Target, the Myb/SANT-like domain-containing protein of Papaver somniferum: MAAFSTEEDVALIRAFYVVASEPLIGREMEGRVFWNRILEEFRASFGNNIERSTKSIQCRFTILKQNVKRYVGHVRVRCRGMAAGGYNVATAYHLGQAAYEEEGKIWRHGAVFEILKTQFGREYDPEFFHPPFKGNPEDGAEA

Starting nanobody, numbered sequentially along its chain: DVQLQASGGGSVQAGGSLRLSCVASQNISDFLNMGWYRQVPGSQRERVALISSRGTAYAGSVEGRFTISRDNAKNSIYLQMNNLKPEDSAVYYCRAMSFDTYWGQGTQVTVSS

Folding the sequences together gives this model.
Amino acid sequence: MAAFSTEEDVALIRAFYVVASEPLIGREMEGRVFWNRILEEFRASFGNNIERSTKSIQCRFTILKQNVKRYVGHVRVRCRGMAAGGYNVATAYHLGQAAYEEEGKIWRHGAVFEILKTQFGREYDPEFFHPPFKGNPEDGAEA
Amino acid sequence: DVQLQASGGGSVQAGGSLRLSCVASQNISDFLNMGWYRQVPGSQRERVALISSRGTAYAGSVEGRFTISRDNAKNSIYLQMNNLKPEDSAVYYCRAMSFDTYWGQGTQVTVSS
């Protein structure tokens, strides 16, 4: 199995974005049909001149998600520690990457991370902190 | 982590209306889509309505009777359910999709004849 290039990883994330943003009901919504649609968008990015199966792009998507979430987690911990530690956000990213790599993987998903940080907001932005959320305004009116 | 909390279920007579609410713990504009699903015991969850920046979509069985909407200021989506039928009785779930998929707790809707 040929390793995914950075260009392929980015194309996969963008294809996911396109397909998941379409407001479609019925056979297109998840599972095999959903991922076949993503494969179509992915291959179109390369003029249909790329050989990847639906299974291979699903597996790659899972790997990208796991790796980026682990990286974001490590950086977020360091962002929370900036005041106590007396360092800046650039150092927090450096320390977070080092922590990620100490677990046995080389950090190589920077391009994917920047897309996720920009596109998916606070979920993938390690610099962002939320106060506790109380739920539905009706349910939490007095909280 | 992302939390979704659905509410607004209840019991009504056939022909009645209910409005479901789902509030998220983050800006809902950051999701690729959000939606409502429903499930009757022993069956798979079925998609009821979806909303994204590109529009809305509905299951054929509810089109014209249900309206999905969002309020970014309240980080909420809603499902206005009109002309309810006994076959609409189910547990309704809110769902949001980003790079991950998130589900709320269900809210029961019961429509009696």
């Amino acid at each position: 199995m040929a390793a995914f290039s950075t260009e392929e990883d980015v194309a996969l994330i963008r294809a996911f974005y396109v397909v998941a943003s379409e407001p479609l009901i019925g056979r297109e919504m998840e599972g095999r049909v959903f991922w076949n649609r993503i494969l179509e968008e992915f291959r179109a990015s390369f003029g249909n001149n790329i050989e990847r199966s639906t299974k291979s792009i699903q597996c790659r998507f899972t790997i990208l998600k796991q790796n980026v979430k682990r990286y974001v987690g490590h950086v977020r911990v360091r962002c929370r520690g900036m005041a106590a530690g007396g360092y800046n956000v650039a150092t927090a990213y450096h320390l977070g990457q080092a922590a990620y790599e100490e677990e046995g993987k080389i950090w190589r998903h920077g391009a994917v991370f920047e897309i996720l940080k920009t596109q998916f907001g606070r979920e993938y932005d390690p610099e962002f902190f939320h106060p506790p959320f109380k739920g539905n305004p009706e349910d939490g009116a007095e909280a | 982590d992302v939390q979704l909390q659905a509410s607004g279920g209840g019991s009504v007579q056939a022909g009645g209306s209910l409005r479901l609410s789902c509030v998220a713990s983050q800006n809902i504009s950051d999701f690729l889509n959000m939606g409502w699903y429903r499930q009757v015991p022993g069956s798979q969850r079925e998609r009821v309505a979806l909303i994204s920046s590109r529009g809305t979509a509905y299951a054929g069985s509810v089109e014209g009777r249900f309206t999905i909407s969002r309020d970014n200021a309240k980080n909420s989506i809603y499902l206005q359910m009109n002309n309810l039928k006994p076959e609409d009785s189910a547990v309704y779930y809110c769902r949001a999709m980003s790079f991950d998929t998130y589900w709320g707790q269900g809210t029961q809707v019961t429509v009696s004849s």

Every structure and every effect on binding described here was computed, not measured.

## Round 1: p.Leu50Phe

The substitution p.Leu50Phe, in the binder's CDR2, was predicted to improve binding. Leucine had rested against target Ile25, whereas phenylalanine lay against Glu22, Pro23 and Met29 in the same loop region. The broad ring probably covered this surface better. Elsewhere, binder Thr101 gained a hydrogen bond to target Glu30, while binder Asp30 and Ser98 lost their packing against target Phe120. This design became the baseline.

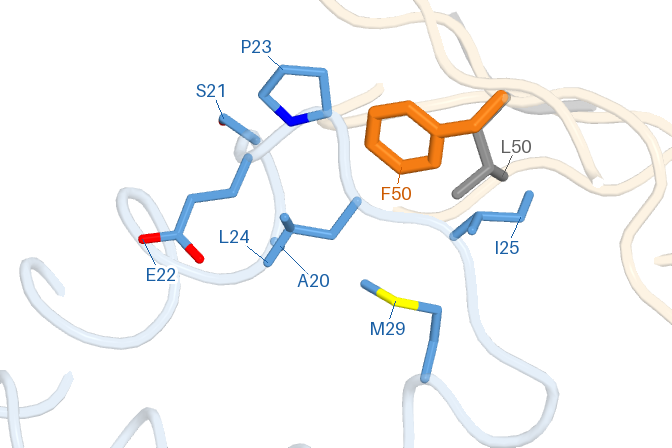
Binder p.Leu50Phe, with the old side chain in gray, the new one in orange, and target residues including Glu22, Pro23, Ile25 and Met29 in blue. Here and below, any dashes link polar atoms that lie close in one sampled model; a bond that most other predictions lack is treated as absent in the text.

## Round 2: p.Tyr58Phe

Predicted binding was essentially unchanged by p.Tyr58Phe in CDR2. Either ring only grazed target Ile25, so removing the hydroxyl apparently took away nothing the interface used. The baseline kept Tyr58.

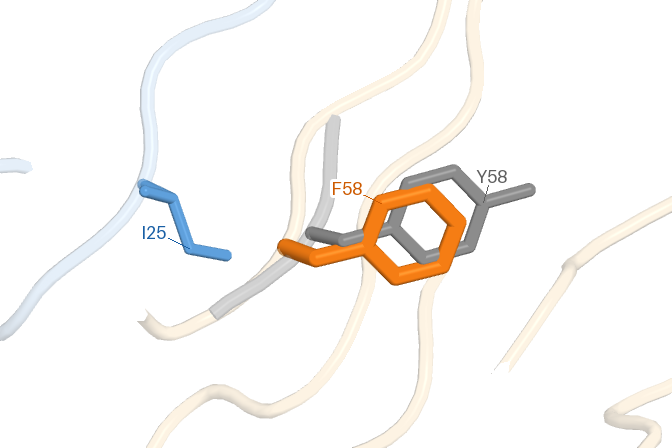
Binder p.Tyr58Phe beside target Ile25.

## Round 3: p.Ser98Gly

In CDR3, p.Ser98Gly was neither favored nor disfavored by the calculation. Serine's hydrogen bond to target Glu123 disappeared, and glycine made only marginal contact with target Phe16 and Phe120. That bond seemed to contribute little on balance, as is common when water can take a partner's place. The substitution was not adopted.

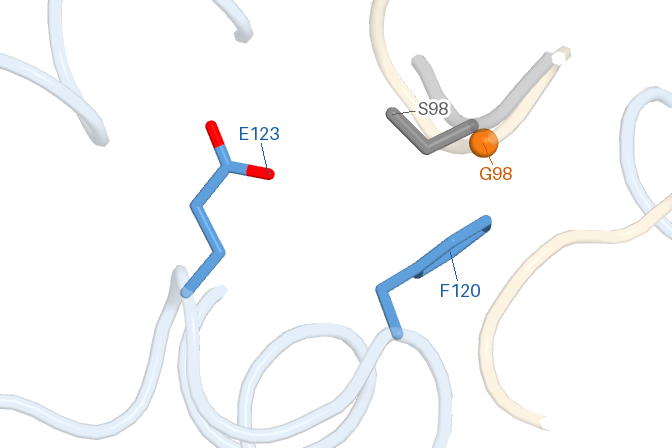
Binder p.Ser98Gly with target Phe120 and Glu123.

## Round 4: p.Phe99Leu

Predicted affinity increased with p.Phe99Leu in CDR3. Phenylalanine had occupied a largely hydrophobic site formed by the target's helical residues Ile13, Phe61, Lys65, Leu116 and Tyr124. Leucine no longer reached Ile13, but it kept the others, added target Phe16 and Phe120, and formed a hydrogen bond from its backbone to Lys65.

The smaller, more flexible side chain may have let the loop settle more comfortably while still burying nonpolar surface. Leu99 joined Phe50 in the baseline.

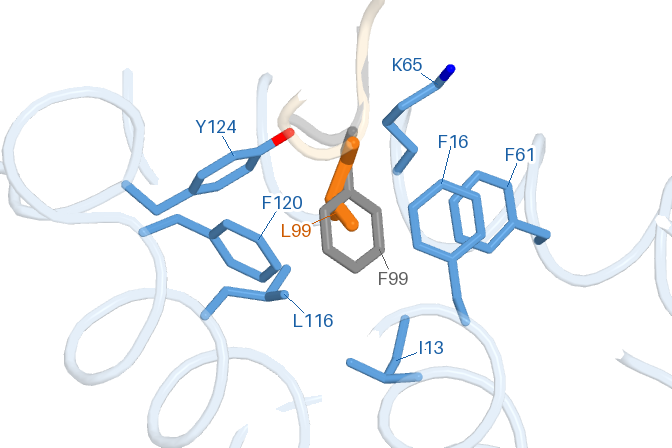
Binder p.Phe99Leu among target Ile13, Phe16, Phe61, Lys65, Leu116, Phe120 and Tyr124.

## Round 5: p.Phe50Leu

With p.Phe50Leu, which restored the original CDR2 residue, the design was predicted to bind worse. In the baseline, the ring lay against target Glu22 and Pro23, but leucine reached only Pro23. This agreed with round 1 and suggested that the ring's wider coverage of the target loop mattered with either residue at binder position 99. Phe50 was retained.

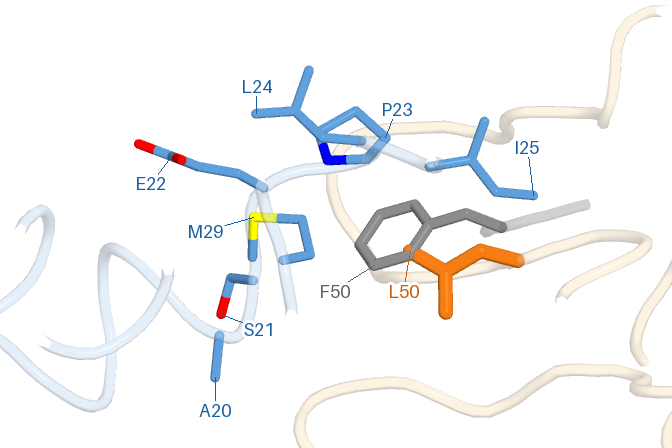
Binder p.Phe50Leu beside the target stretch from Ala20 to Ile25, along with Met29.

## Round 6: p.Asp30Phe

The CDR1 substitution p.Asp30Phe left predicted affinity about the same. Aspartate had skimmed the target segment from Gln119 to Arg122, and phenylalanine sat more closely against Gln119, Phe120 and Gly121. The added contact brought no evident benefit, perhaps because the ring remained partly exposed to solvent. Asp30 stayed in the baseline.

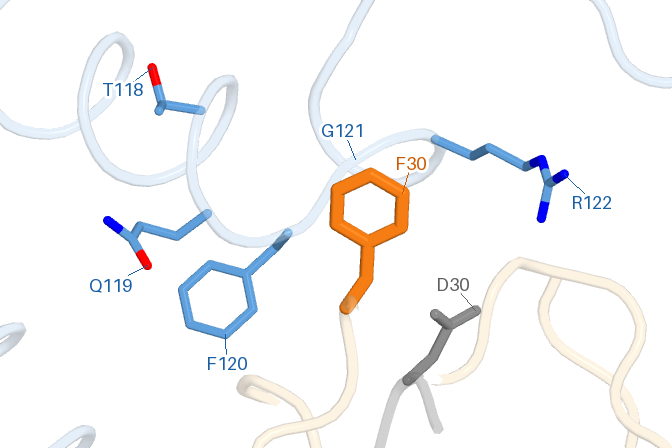
Binder p.Asp30Phe next to the target segment from Thr118 to Arg122.

## Round 7: p.Leu32Lys

The calculation disfavored p.Leu32Lys in CDR1. Leucine had nestled among target Phe16, Tyr17, Ala20 and Phe120. Lysine lost the Phe16 contact and formed a hydrogen bond to the backbone of target Gln119, while the backbone bond from binder Leu99 to target Lys65 disappeared. The new bond probably did not repay the cost of fitting a long, charged side chain into a nonpolar patch. The baseline kept Leu32.

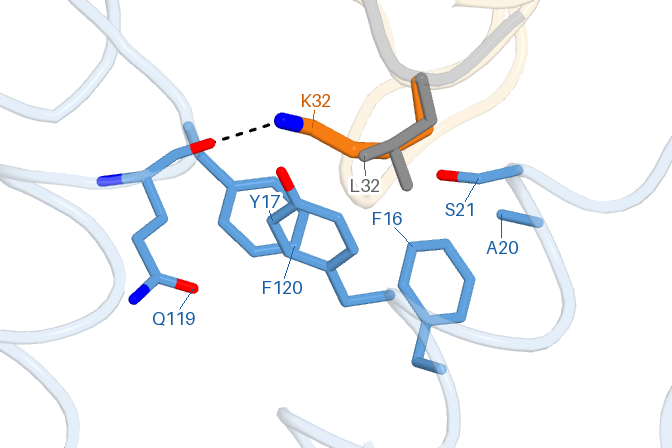
Binder p.Leu32Lys with target Phe16, Tyr17, Ala20, Gln119 and Phe120.

## Round 8: p.Ala59Leu

Predicted binding held steady after p.Ala59Leu in CDR2. Alanine had been at the very edge of contact with target Ile25, and leucine found no consistent partner on the target. The extra hydrophobic surface apparently had nothing to cover, and the substitution was dropped.

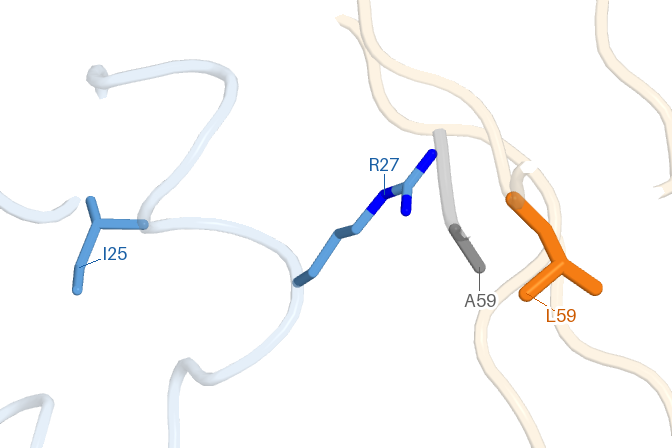
Binder p.Ala59Leu with target Ile25 and Arg27.

## Round 9: p.Tyr58Trp

A design carrying p.Tyr58Trp in CDR2 was predicted to bind about as well as the baseline. Despite its larger ring system, tryptophan merely brushed target Ile25, as tyrosine had. Together with round 2, this suggested that the position was too peripheral for the choice of aromatic residue to matter. Tyr58 remained.

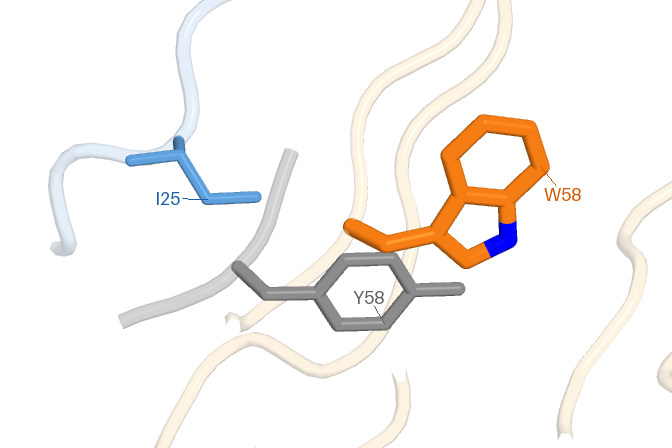
Binder p.Tyr58Trp near target Ile25.

## Round 10: p.Leu32Ser

The CDR1 substitution p.Leu32Ser had no clear effect on predicted binding. Serine kept contact with target Tyr17 but gave up Phe16, Ala20 and Phe120, and binder Leu99 lost its backbone bond to target Lys65. Meanwhile, binder Ser53 and Arg54 gained hydrogen bonds to target Tyr17 and Ser21, respectively.

Those gains in CDR2 may have offset the lost packing. Since serine was tolerated, the penalty for lysine was more plausibly due to its length or charge than to the loss of leucine's contacts. The baseline still carried Leu32.

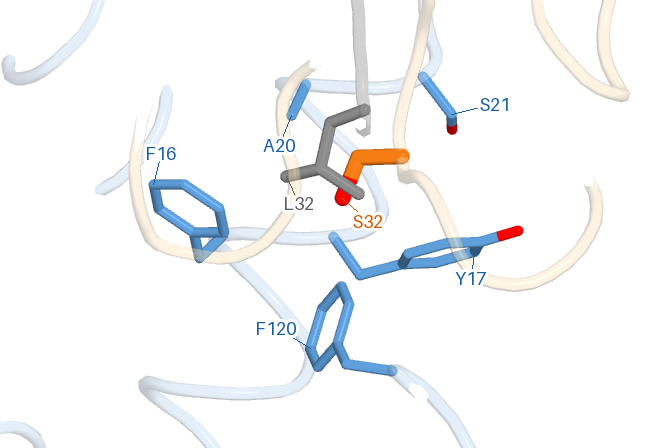
Binder p.Leu32Ser with target Phe16, Tyr17, Ala20, Ser21 and Phe120.

## Round 11: p.Ser98Asn

With p.Ser98Asn in CDR3, predicted affinity stayed roughly level. Asparagine preserved the hydrogen bond to target Glu123 and added both a hydrogen bond and packing with target Tyr124. However, the neighboring binder residue Leu99 lost its backbone bond to target Lys65, so the loop may simply have traded polar interactions. The substitution was not carried forward.

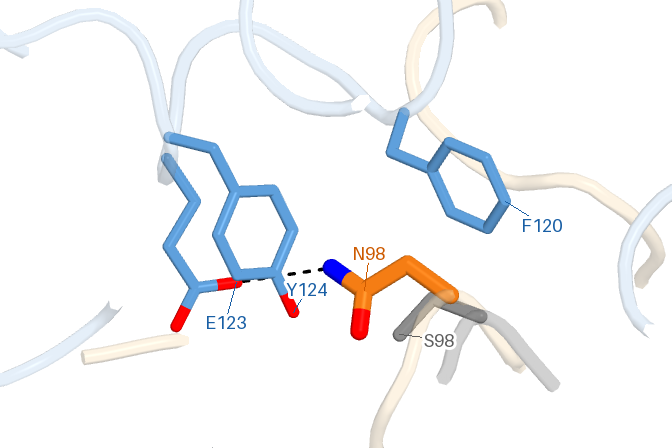
Binder p.Ser98Asn beside target Phe120, Glu123 and Tyr124.

## Round 12: p.Asp30Arg

Reversing a CDR1 charge with p.Asp30Arg left predicted binding effectively unchanged. Where aspartate had made only glancing contact, arginine reached the backbone of target Thr118 with a hydrogen bond and leaned on target Phe120. Acidic, aromatic and basic residues had now fared alike here, which suggested that contacts from this position added little. Asp30 was kept.

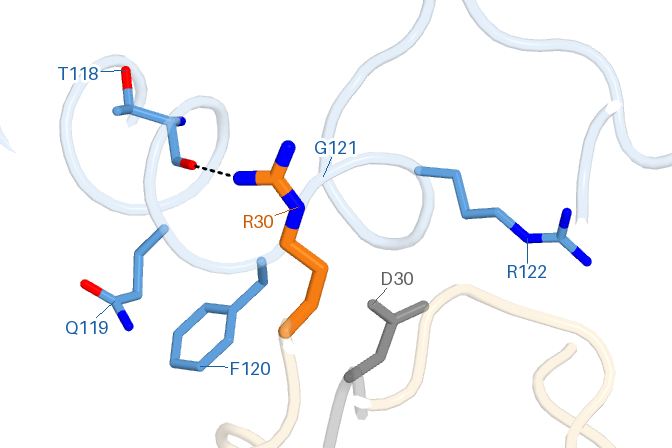
Binder p.Asp30Arg alongside target residues Thr118 to Arg122.

## Round 13: p.Phe50Tyr

The CDR2 substitution p.Phe50Tyr was predicted to impair binding. Tyrosine maintained the ring's contacts with target Glu22 and Pro23 and added hydrogen bonds to the backbone of target Ala20 and Glu22. Nearby, binder Ala57 lost its contact with target Pro23.

The contacts alone did not readily explain the result. Stripping water from the hydroxyl may have cost more than the new bonds returned, or the hydroxyl may have nudged CDR2 out of its fit. The baseline retained Phe50.

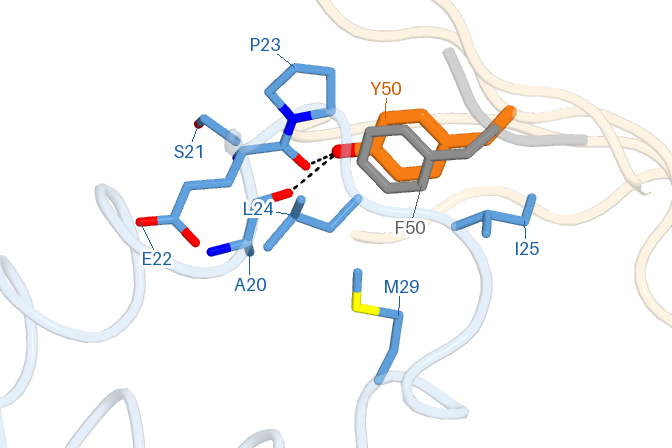
Binder p.Phe50Tyr with target residues including Ala20, Glu22 and Pro23.

## Round 14: p.Ser98Thr

Predicted binding was improved by p.Ser98Thr in CDR3. Threonine kept serine's hydrogen bond to target Glu123 and, with its extra methyl group, also fitted against target Phe120 and Glu123. Elsewhere, binder Phe50 gained contact with target Ser21, and binder Arg54 gained a hydrogen bond to the backbone of target Val18 and contact with Glu22. Binder Leu99 lost its packing against target Tyr124.

Neither removing the side chain with glycine nor extending its hydrogen bonding with asparagine had made a difference. The benefit therefore probably came from threonine's compact nonpolar contact, or from its branched shape steadying the loop. Thr98 entered the baseline alongside Phe50 and Leu99.

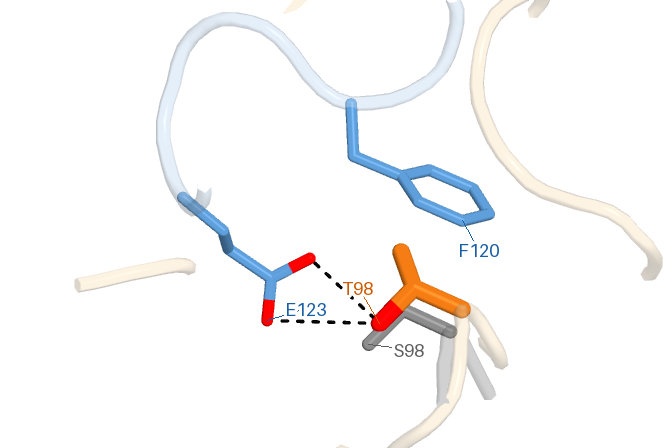
Binder p.Ser98Thr next to target Phe120 and Glu123.

## Round 15: p.Leu32Phe

Predicted affinity decreased with p.Leu32Phe in CDR1. Phenylalanine touched the same target residues as leucine: Phe16, Tyr17, Ala20 and Phe120. In CDR3, however, binder Thr98 and Leu99 both lost contact with target Phe120, and Thr98 engaged target Tyr124 instead.

The bulkier ring may have crowded a patch shared by CDR1 and CDR3. Limited room would also fit the earlier tolerance of serine and the penalty for lysine. Leu32 stayed.

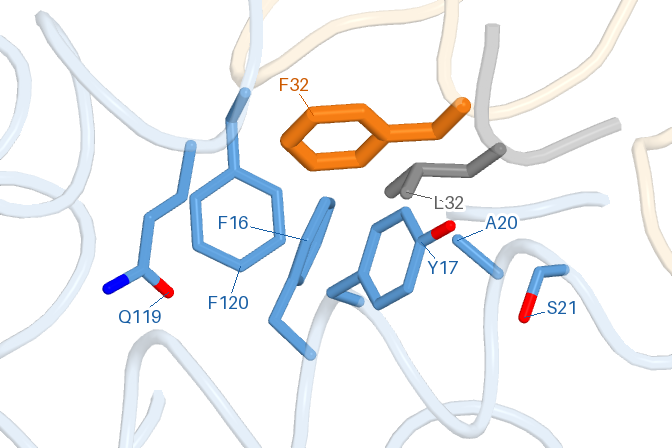
Binder p.Leu32Phe among target Phe16, Tyr17, Ala20 and Phe120.

## Round 16: p.Asp100Tyr

The design with p.Asp100Tyr in CDR3 was predicted to bind far worse. Aspartate had formed salt bridges with Lys65 and Lys69, about a turn apart on a target helix. Tyrosine lay against both lysines and hydrogen-bonded to the backbone of Lys65, but it could not pair with their charges.

Framework contacts were lost too, between binder Val2 and target Glu123 and between binder Arg47 and target Ile25 and Met29. The large penalty likely combined the missing charge with a shift caused by the bulky ring. The baseline kept Asp100.

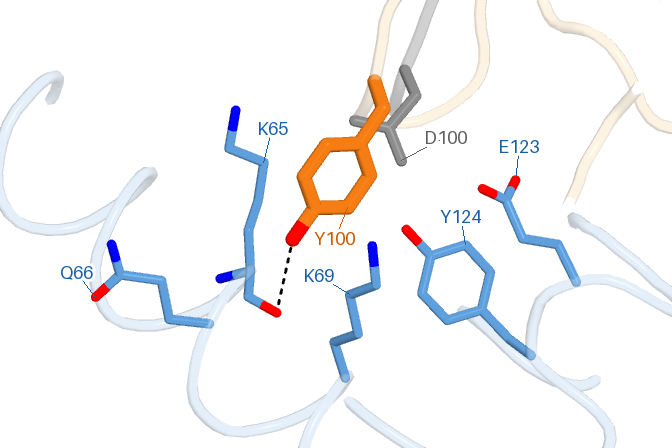
Binder p.Asp100Tyr with target Lys65, Gln66, Lys69, Glu123 and Tyr124.

## Round 17: p.Asp100Asn

At the same CDR3 position, p.Asp100Asn reduced predicted binding. Asparagine formed hydrogen bonds with target Lys65 and Glu123 in place of the salt bridges, and binder Val2 again lost contact with Glu123.

Because asparagine is nearly the same size as aspartate, this comparison pointed more directly to charge. Attraction to the lysines apparently outweighed any repulsion between aspartate and the nearby target Glu123. Asp100 was retained.

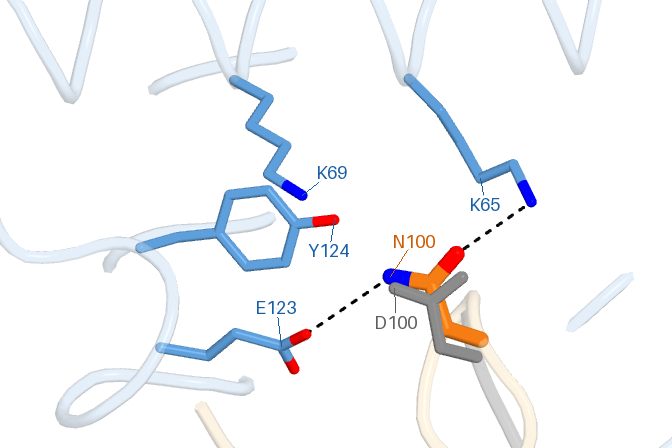
Binder p.Asp100Asn with target Lys65, Lys69, Glu123 and Tyr124.

## Round 18: p.Arg54Ile

The calculation showed no clear preference for or against p.Arg54Ile in CDR2. Arginine had hydrogen-bonded to the backbone of target Val18 and lain along Ser21 and Glu22, whereas isoleucine rested on target Ser21 and Pro23. Nonpolar contact with the proline may have made up for the lost interactions, or they may have been worth little. Arg54 remained in the baseline.

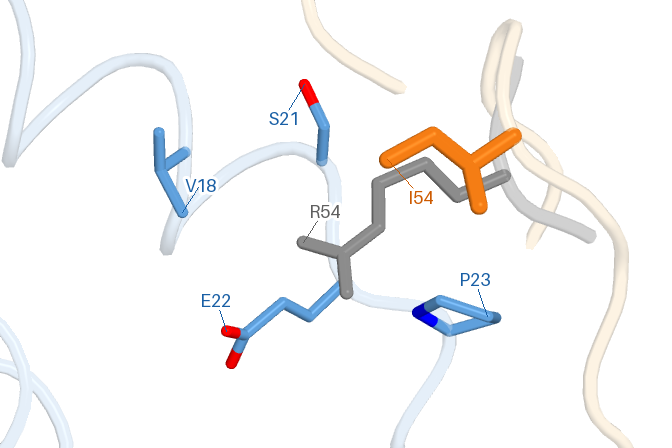
Binder p.Arg54Ile beside target Val18, Ser21, Glu22 and Pro23.

## The resulting design

The best design overall was the baseline established in round 14, carrying p.Leu50Phe, p.Ser98Thr and p.Phe99Leu. It was predicted to bind far better than the starting nanobody, and its interface was modelled with confidence.

Final nanobody: DVQLQASGGGSVQAGGSLRLSCVASQNISDFLNMGWYRQVPGSQRERVAFISSRGTAYAGSVEGRFTISRDNAKNSIYLQMNNLKPEDSAVYYCRAMTLDTYWGQGTQVTVSS

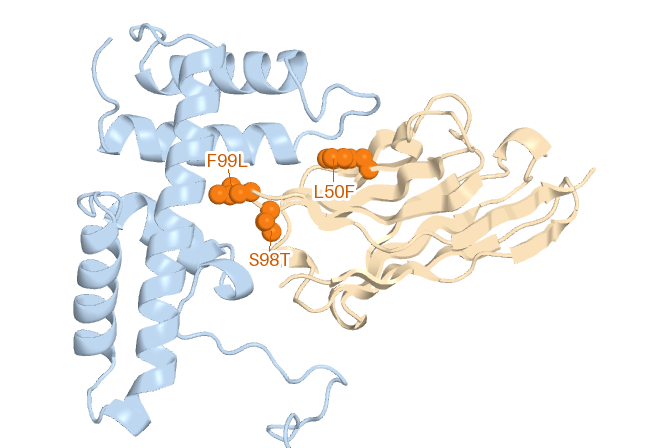
The whole final complex, with the target in pale blue, the binder in pale orange, and the side chains changed by p.Leu50Phe, p.Ser98Thr and p.Phe99Leu as orange spheres.

Against this target, the predictions favored a CDR3 that combined a close hydrophobic fit with a negative charge. Leucine was preferred to phenylalanine at binder position 99, in the site lined by target Phe16, Phe61, Leu116 and Phe120. On either side of it, binder Thr98 supplied a small branched side chain against target Phe120 and Glu123, and binder Asp100 paired with target Lys65 and Lys69. In CDR2, the calculation favored a nonpolar aromatic ring at position 50, over the target loop around Glu22 and Pro23. In CDR1, it favored modest size at position 32, where leucine and serine fared alike.

The changes to avoid, according to the predictions, were removing the charge at binder position 100, especially with a bulky replacement, placing lysine or phenylalanine at 32, and exchanging Phe50 for leucine or tyrosine. The substitutions tried at binder positions 30, 54, 58 and 59 made little difference. Extra hydrogen bonds or larger side chains did not reliably raise predicted affinity, and the favored substitutions appeared instead to refine nonpolar fit at positions already engaged with the target.